# Designing a minibinder against a Neisseria MORN repeat protein

Target, a MORN repeat protein from Neisseria (possibly a single domain): MKKYILAACALWFAGQALAADFSGNWGYEQELEDGIYGKYFNIKQSPKYIISGEWNEGRSNGPGGSGKVKGYVKRGKLYLSYCSEGDDSWYTHCPKYEKDRGYFVRRNGQLVEYYSLHGKRNAYRKGDVFTRQKEKAADASE

Starting binder: MLTPEERRAFRRIERWFREHGFSPEEREEARRLLAAAGSLREARRALEDMFIRRRLPMADFRRMMEEAEA

Predicted starting complex, target first:
């Protein structure tokens, strides 16, 4: 097999992967001393890289929040904004959205958060790493 | 009374907030929580709650505490 044929196929597949798909049910969980903290969002990406969806966050034995997500994808980065629908004050209440403190990228099948540093333009630190979750709970809404 | 190890961890937490791009409001709350805590366990719980309430990345909280207790 000739090497330039394999390289051409790899470049063609790489071109297909340039339009990263952020759709999914994403979650982060962390054991706490007296419970579990969870942060989840279920997002859908349109053909024009417009994002919509829902978020849900809280502690197993404490207050939580939920609401809507919107956003967009630009140059492989996912930018999100949030609003609250529940009896919580995590964000401004829908339909007024609050912009997130950073962005996300797809890496190794995960969704990796980068959040901005205060007082430093265009400086970010790696934050929470989200994994794809099963979607059975959303399908059982009936 | 904090132990010598706990005092060292508190100093490292204060340093973390100075050096890792937290806002003035975030640094002031962290300082207040540390001043009110009677132990590292109490400080950990208070700071954990602060990170959750302020929507700060919990992975960053975990790294901060690992460094403080190293």

All structures and binding effects described here are predicted by computation, not measured.

## Trial 1: p.His20Tyr, p.Gly21Ala, p.Glu48Asp, p.Ala59Met

Together these mutations come out far behind the starting binder in the prediction, with no reliable placement on the target. In the parent sequence, the backbones of His20, Gly21 and Ala59 hydrogen-bond to target Arg125, His118 and Asp128 respectively, while Glu48 pairs with target Arg59. Added bulk may disturb those close approaches, but no single mutation can be blamed.

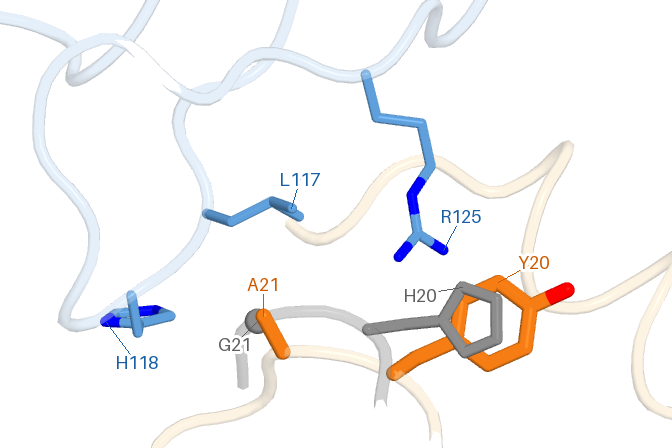
p.Gly21Ala and p.His20Tyr near target Leu117, His118 and Arg125, with old side chains gray, new ones orange and target residues blue. Only one of the repeated predictions is pictured each time, with dashes for its possible hydrogen bonds; a bond that most other predictions lack is treated as absent in the text.

## Trial 2: p.Arg62Asn

Asparagine at position 62, in helix 4, comes out ahead in the prediction and enters the parent sequence. Arg62 hydrogen-bonds to target Tyr28 and Gln30, whereas Asn62 keeps only the Gln30 bond. A compact, neutral amide may fit beside the glutamine more easily than a long, flexible cation.

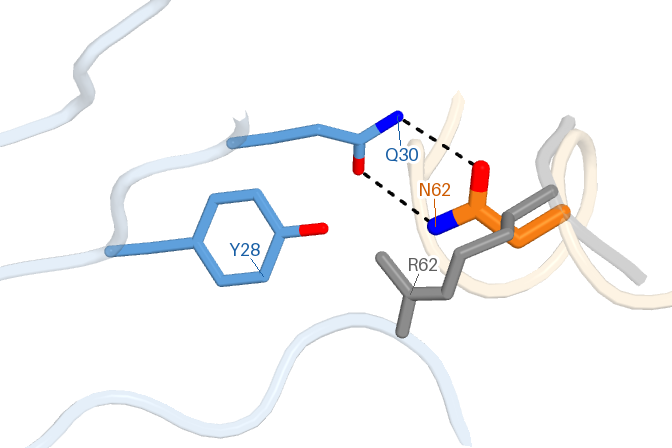
p.Arg62Asn with target Tyr28 and Gln30.

## Trial 3: p.His20Asn, p.Arg44Lys, p.Asp60Glu, p.Phe61Leu

This combination is expected to help, and the whole set is carried forward. Asn20 hydrogen-bonds to target Arg125, which His20 reaches through its backbone. Lys44 forms a salt bridge with target Glu33 where Arg44 has no lasting partner, although binder Arg45 loses its own bridge to that glutamate.

The longer Glu60 retains the salt bridge to target Arg125 and lies against target Tyr115, hydrogen-bonding to it. Leu61 gives up the faint contact of Phe61 with target Gln30, and binder Phe22 now meets target Leu117. The gain cannot be assigned to any one mutation.

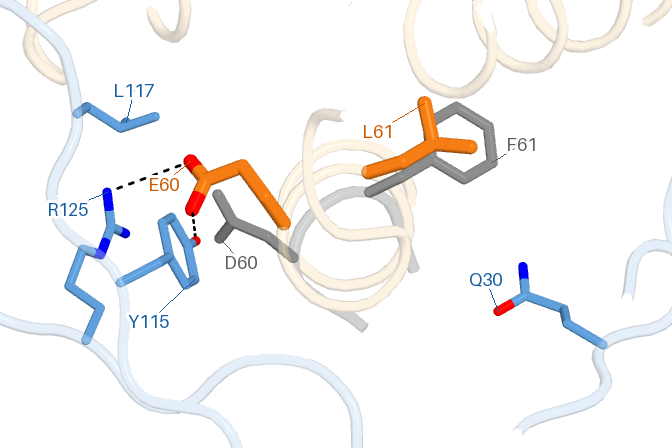
p.Asp60Glu and p.Phe61Leu with target Gln30, Tyr115, Leu117 and Arg125.

## Trial 4: p.Asp49Arg

Reversing this charge in helix 3 leaves the prediction about level, and Asp49 stays. The aspartate forms a salt bridge with target Arg59. Arg49 pairs with target Asp34 instead, while sitting near the like charge of Arg59. With both charges within reach, the site may let one pairing replace another.

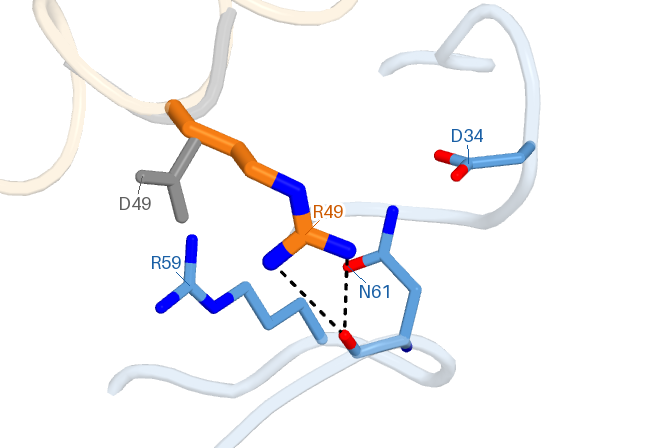
p.Asp49Arg with target Asp34, Arg59 and Asn61.

## Trial 5: p.Asn20Asp, p.Gly21Tyr, p.Asp49Ser, p.Arg54Leu

These mutations are jointly expected to hurt and are dropped. Asp20 rests against target Lys120 and lacks the hydrogen bond from Asn20 to target Arg125. Tyr21 touches target Leu117 and Arg125 but forfeits the backbone bonds of Gly21 to target His118 and Gly119. Ser49 reduces the salt bridge with target Arg59 to a hydrogen bond, and Leu54 stays clear of the target. Losing the loop's backbone pairing is a plausible cause, though it is not isolated.

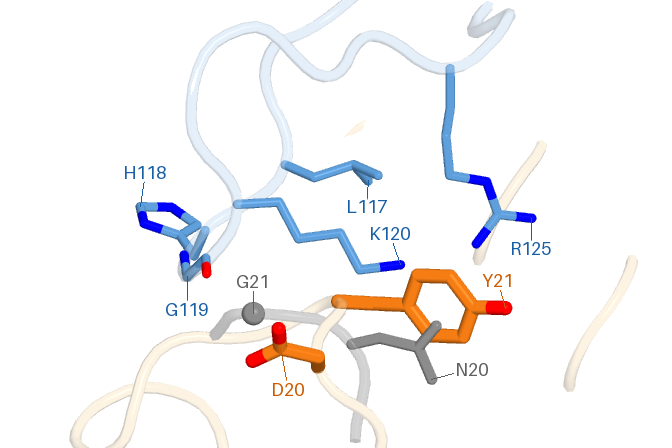
p.Gly21Tyr and p.Asn20Asp with target Leu117, His118, Gly119, Lys120 and Arg125.

## Trial 6: p.Asp49Glu

Lengthening the acid makes little predicted difference, so the parent sequence is unchanged. Glu49 forms the same salt bridge with target Arg59 as Asp49, suggesting that the flexible arginine accommodates either reach.

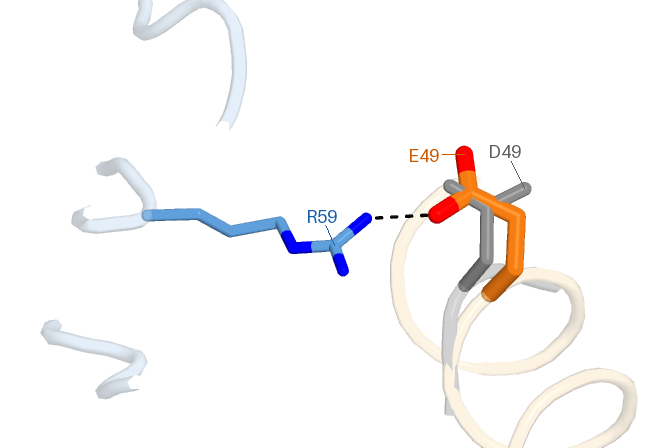
p.Asp49Glu with target Arg59.

## Trial 7: p.Glu48Lys

Lysine at position 48 of helix 3 comes out behind in the prediction and is not kept. Despite the like charge of target Glu33, Glu48 lies against it and Leu32 and hydrogen-bonds to the Glu33 backbone. Lys48 only grazes target Gln30, Glu31 and Leu32. Binder Lys44 also loses its bridge to Glu33, though Arg45 regains one. The backbone bond and close fit appear to matter more than matching the nearby charge.

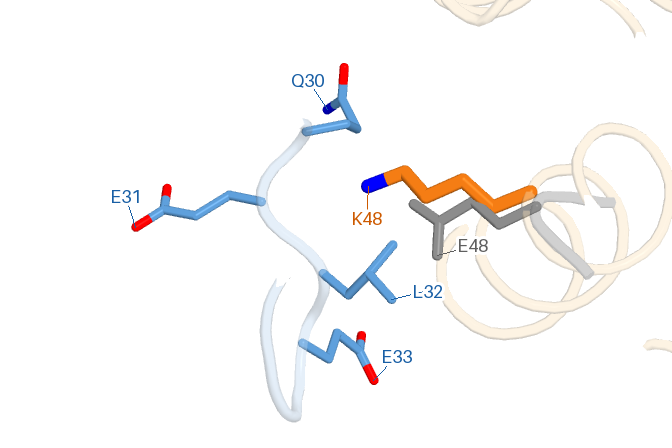
p.Glu48Lys with target Gln30, Glu31, Leu32 and Glu33.

## Trial 8: p.Arg54Phe

Phenylalanine at the end of helix 3 is expected to help, and it joins the parent sequence. Arg54 only brushes target Arg101, and Phe54 has no persistent partner on the target, so the contacts do not explain the gain. Removing a positive charge near Arg101, or steadying the binder itself, might contribute.

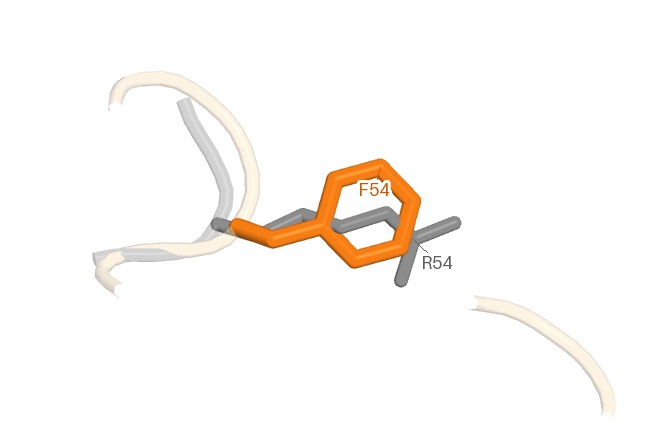
p.Arg54Phe, with no target residue close enough to draw.

## Trial 9: p.Asn62Arg

With arginine restored, the design falls behind in the prediction, so Asn62 remains. Arg62 hydrogen-bonds to target Tyr28 as well as Gln30 and adds a salt bridge to target Asp128. However, binder Met58 loses its contact with Tyr28 and its backbone bond to Asp128. The long side chain may win its contacts at the expense of a more valuable neighbor.

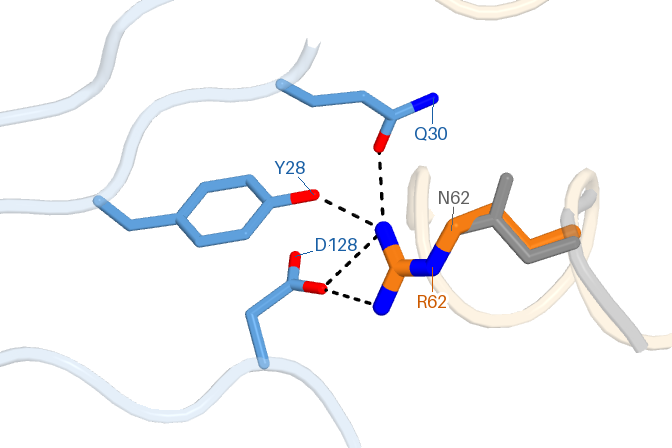
p.Asn62Arg with target Tyr28, Gln30 and Asp128.

## Trial 10: p.Phe22Leu

This mutation in the loop after helix 1 is expected to hurt and is discarded. Phe22 sits against target Leu117, whereas the smaller Leu22 only skims Leu117 and His118. Binder Asn20 also shifts its packing from target Arg125 to Leu117. The aromatic ring probably both covers the hydrophobic leucine and positions the loop.

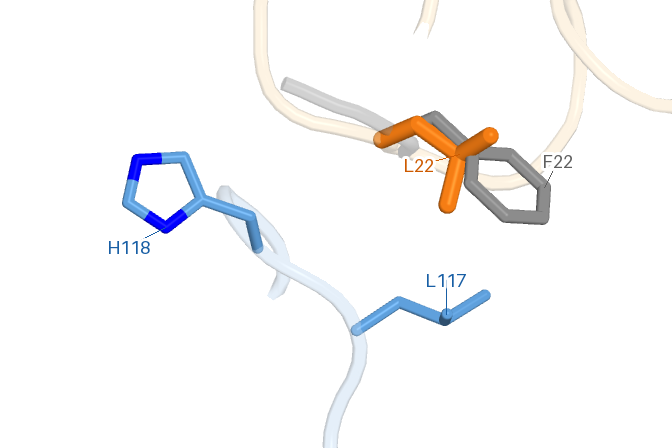
p.Phe22Leu with target Leu117 and His118.

## Trial 11: p.Glu19Gln, p.Ser23Thr, p.Ala59Tyr, p.Glu60Tyr

The prediction puts this set far behind, and the parent sequence stands. Gln19 loses the backbone bond from Glu19 to target Lys120, while Thr23 touches target His118 just as Ser23 does. Tyr59 keeps its backbone bond to target Asp128 and extends to Lys126. Tyr60 spreads over target Tyr115, Leu117 and Arg125 and hydrogen-bonds to the target backbone, but cannot make the salt bridge of Glu60 with Arg125. The extra aromatic surface may not repay the lost polar contacts, though the individual effects are unresolved.

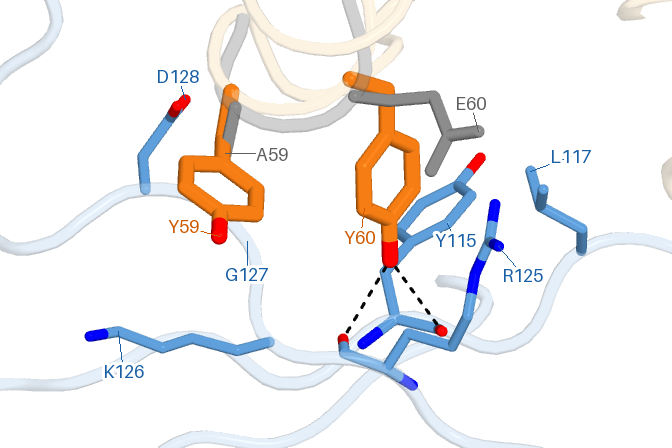
p.Glu60Tyr and p.Ala59Tyr with target Tyr115, Leu117, Arg125, Lys126, Gly127 and Asp128.

## Trial 12: p.Arg55Trp

Tryptophan in the loop between helices 3 and 4 comes out about even in the prediction and is not adopted. Arg55 lies along target Trp90 and Tyr91, bonds to the Trp90 backbone and pairs with target Glu98. The new ring instead nestles among the target's Lys39, Phe41, Trp55, Tyr82 and Tyr91 and hydrogen-bonds to its Asp100, while binder Ile52 loses touch with Trp90. The gains and losses seem to cancel.

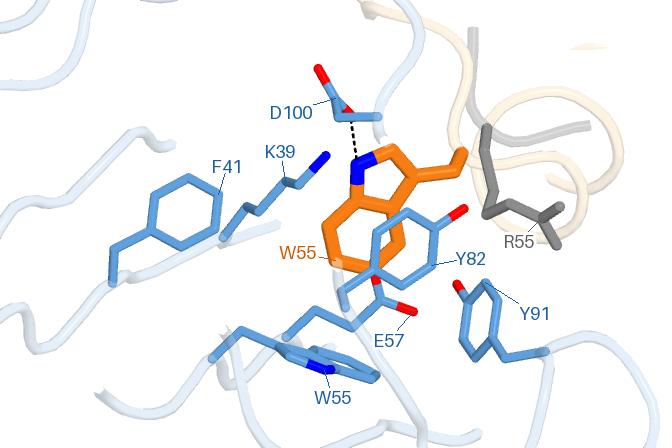
Binder p.Arg55Trp with target Lys39, Phe41, Trp55, Glu57, Tyr82, Tyr91 and Asp100.

## Trial 13: p.Pro57Leu

Leucine just before helix 4 is expected to hurt greatly, leaving no dependable model of the complex, and Pro57 is retained. The proline rests against target Glu113 and Tyr115. Its compact, rigid ring probably fits this surface and sets up the backbone bonds from binder Met58 and Ala59 to target Asp128, which a bulkier, more flexible residue could upset.

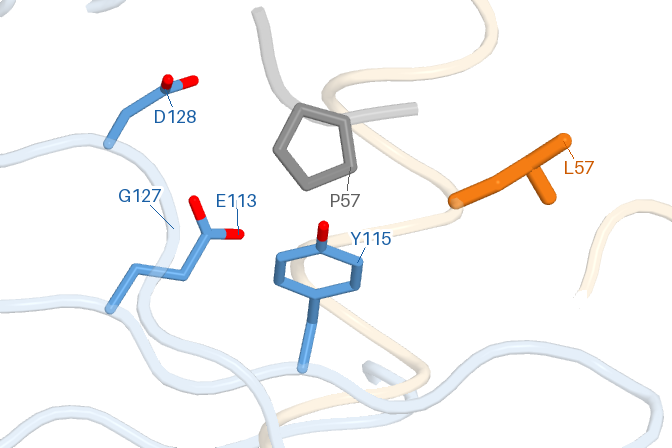
p.Pro57Leu laid onto the parent sequence's pose, with target Glu113, Tyr115, Gly127 and Asp128.

## Trial 14: p.Asn62Lys

Lysine comes out behind asparagine in the prediction and is set aside. Lys62 touches target Gln30 without the hydrogen bond that Asn62 makes. Binder Met58 gains a backbone bond to Gln30 but no longer lies against it or target Tyr28. As with arginine, a long cation seems to unsettle the methionine.

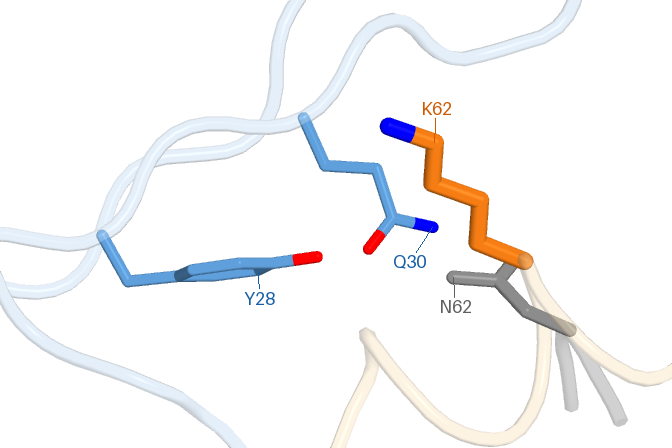
p.Asn62Lys with target Tyr28 and Gln30.

## Trial 15: p.Pro57Asn

This mutation is expected to hurt, though less than leucine, and proline stays. Asn57 keeps the contact with target Tyr115, touches Gly127, and hydrogen-bonds to Glu113 and the Asp128 backbone. Binder Met58, however, loses its backbone bond to Asp128. Both replacements suggest that proline's shape matters more here than added contacts.

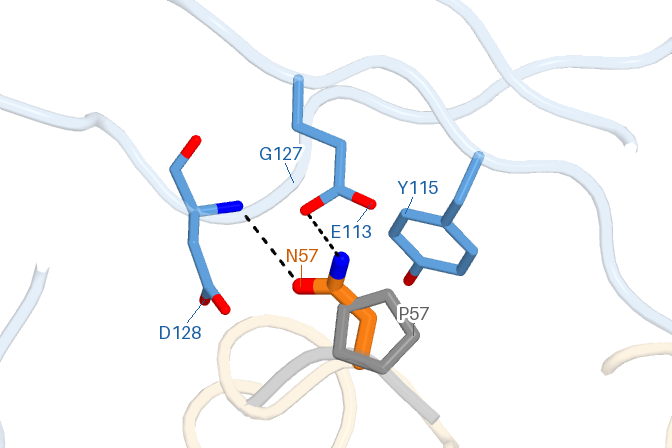
p.Pro57Asn with target Glu113, Tyr115, Gly127 and Asp128.

## Trial 16: p.Asn20Glu, p.Lys44Asn, p.Asp49Gln, p.Ala59His

This group lands far behind in the prediction, with an uncertain binding position, and is dropped. It replaces the parent sequence's partners for target Arg125 (Asn20), Glu33 (Lys44) and Arg59 (Asp49), and enlarges Ala59, which sits against target Gly127. Every set that enlarges Ala59 fares very poorly, hinting at limited room, but each includes other mutations.

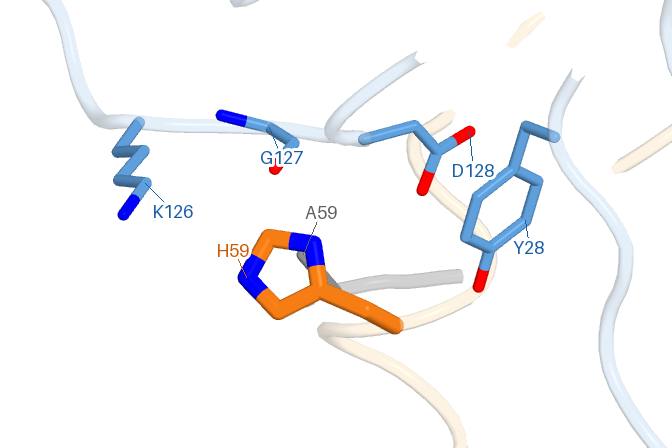
p.Ala59His with target Tyr28, Lys126, Gly127 and Asp128.

## Trial 17: p.Asn62Ser

Serine at position 62 is expected to hurt, so asparagine is kept. Both hydrogen-bond to target Gln30, and the contacts do not account for the difference. The amide may simply offer better reach and geometry than a short hydroxyl.

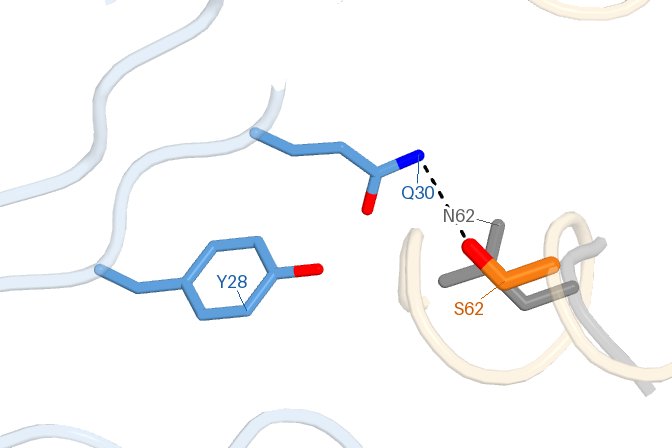
p.Asn62Ser with target Tyr28 and Gln30.

## The final design

The best design overall is the parent sequence established in trial 8. It carries p.His20Asn, p.Arg44Lys, p.Arg54Phe, p.Asp60Glu, p.Phe61Leu and p.Arg62Asn, and comes out far ahead of the starting binder in the prediction, with a confidently modelled interface.

Final binder: MLTPEERRAFRRIERWFRENGFSPEEREEARRLLAAAGSLREAKRALEDMFIRFRLPMAELNRMMEEAEA

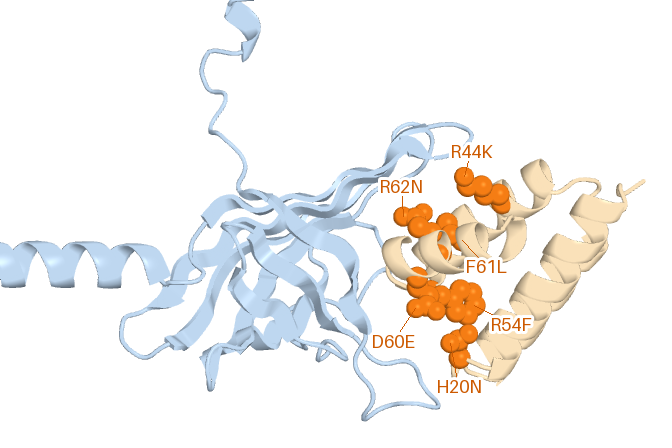
The final complex, with the target pale blue, the binder pale orange and side chains that differ from the start as orange spheres.

## What this target wants from a binder

Around the start of helix 4, the predictions favor a rigid Pro57, Met58 against target Tyr28, Gln30 and Tyr37, and backbone bonds to target Asp128. Position 62 does best with an amide facing target Gln30. A small Ala59 and an acidic Glu60 beside target Tyr115 and Arg125 also look suitable, though neither is tested alone.

In the first loop, the predictions favor aromatic Phe22 against target Leu117 and, less certainly, Asn20 at target Arg125 and Gly21 pairing with the target backbone. On helix 3, Glu48 suits the backbone of target Glu33, with Lys44 supplying a countercharge and hydrophobic Ile52 meeting target Tyr37 and Trp90. Phenylalanine is preferred to arginine at 54 despite making no lasting contact. Position 49 tolerates either charge, and 55 accepts arginine or tryptophan.

The predictions argue against replacing Pro57, trimming Phe22 to leucine, putting lysine at 48, or using arginine, lysine or serine at 62. Bulk at 21 or 59 is suspect, as is any new side-chain contact that costs an existing backbone hydrogen bond.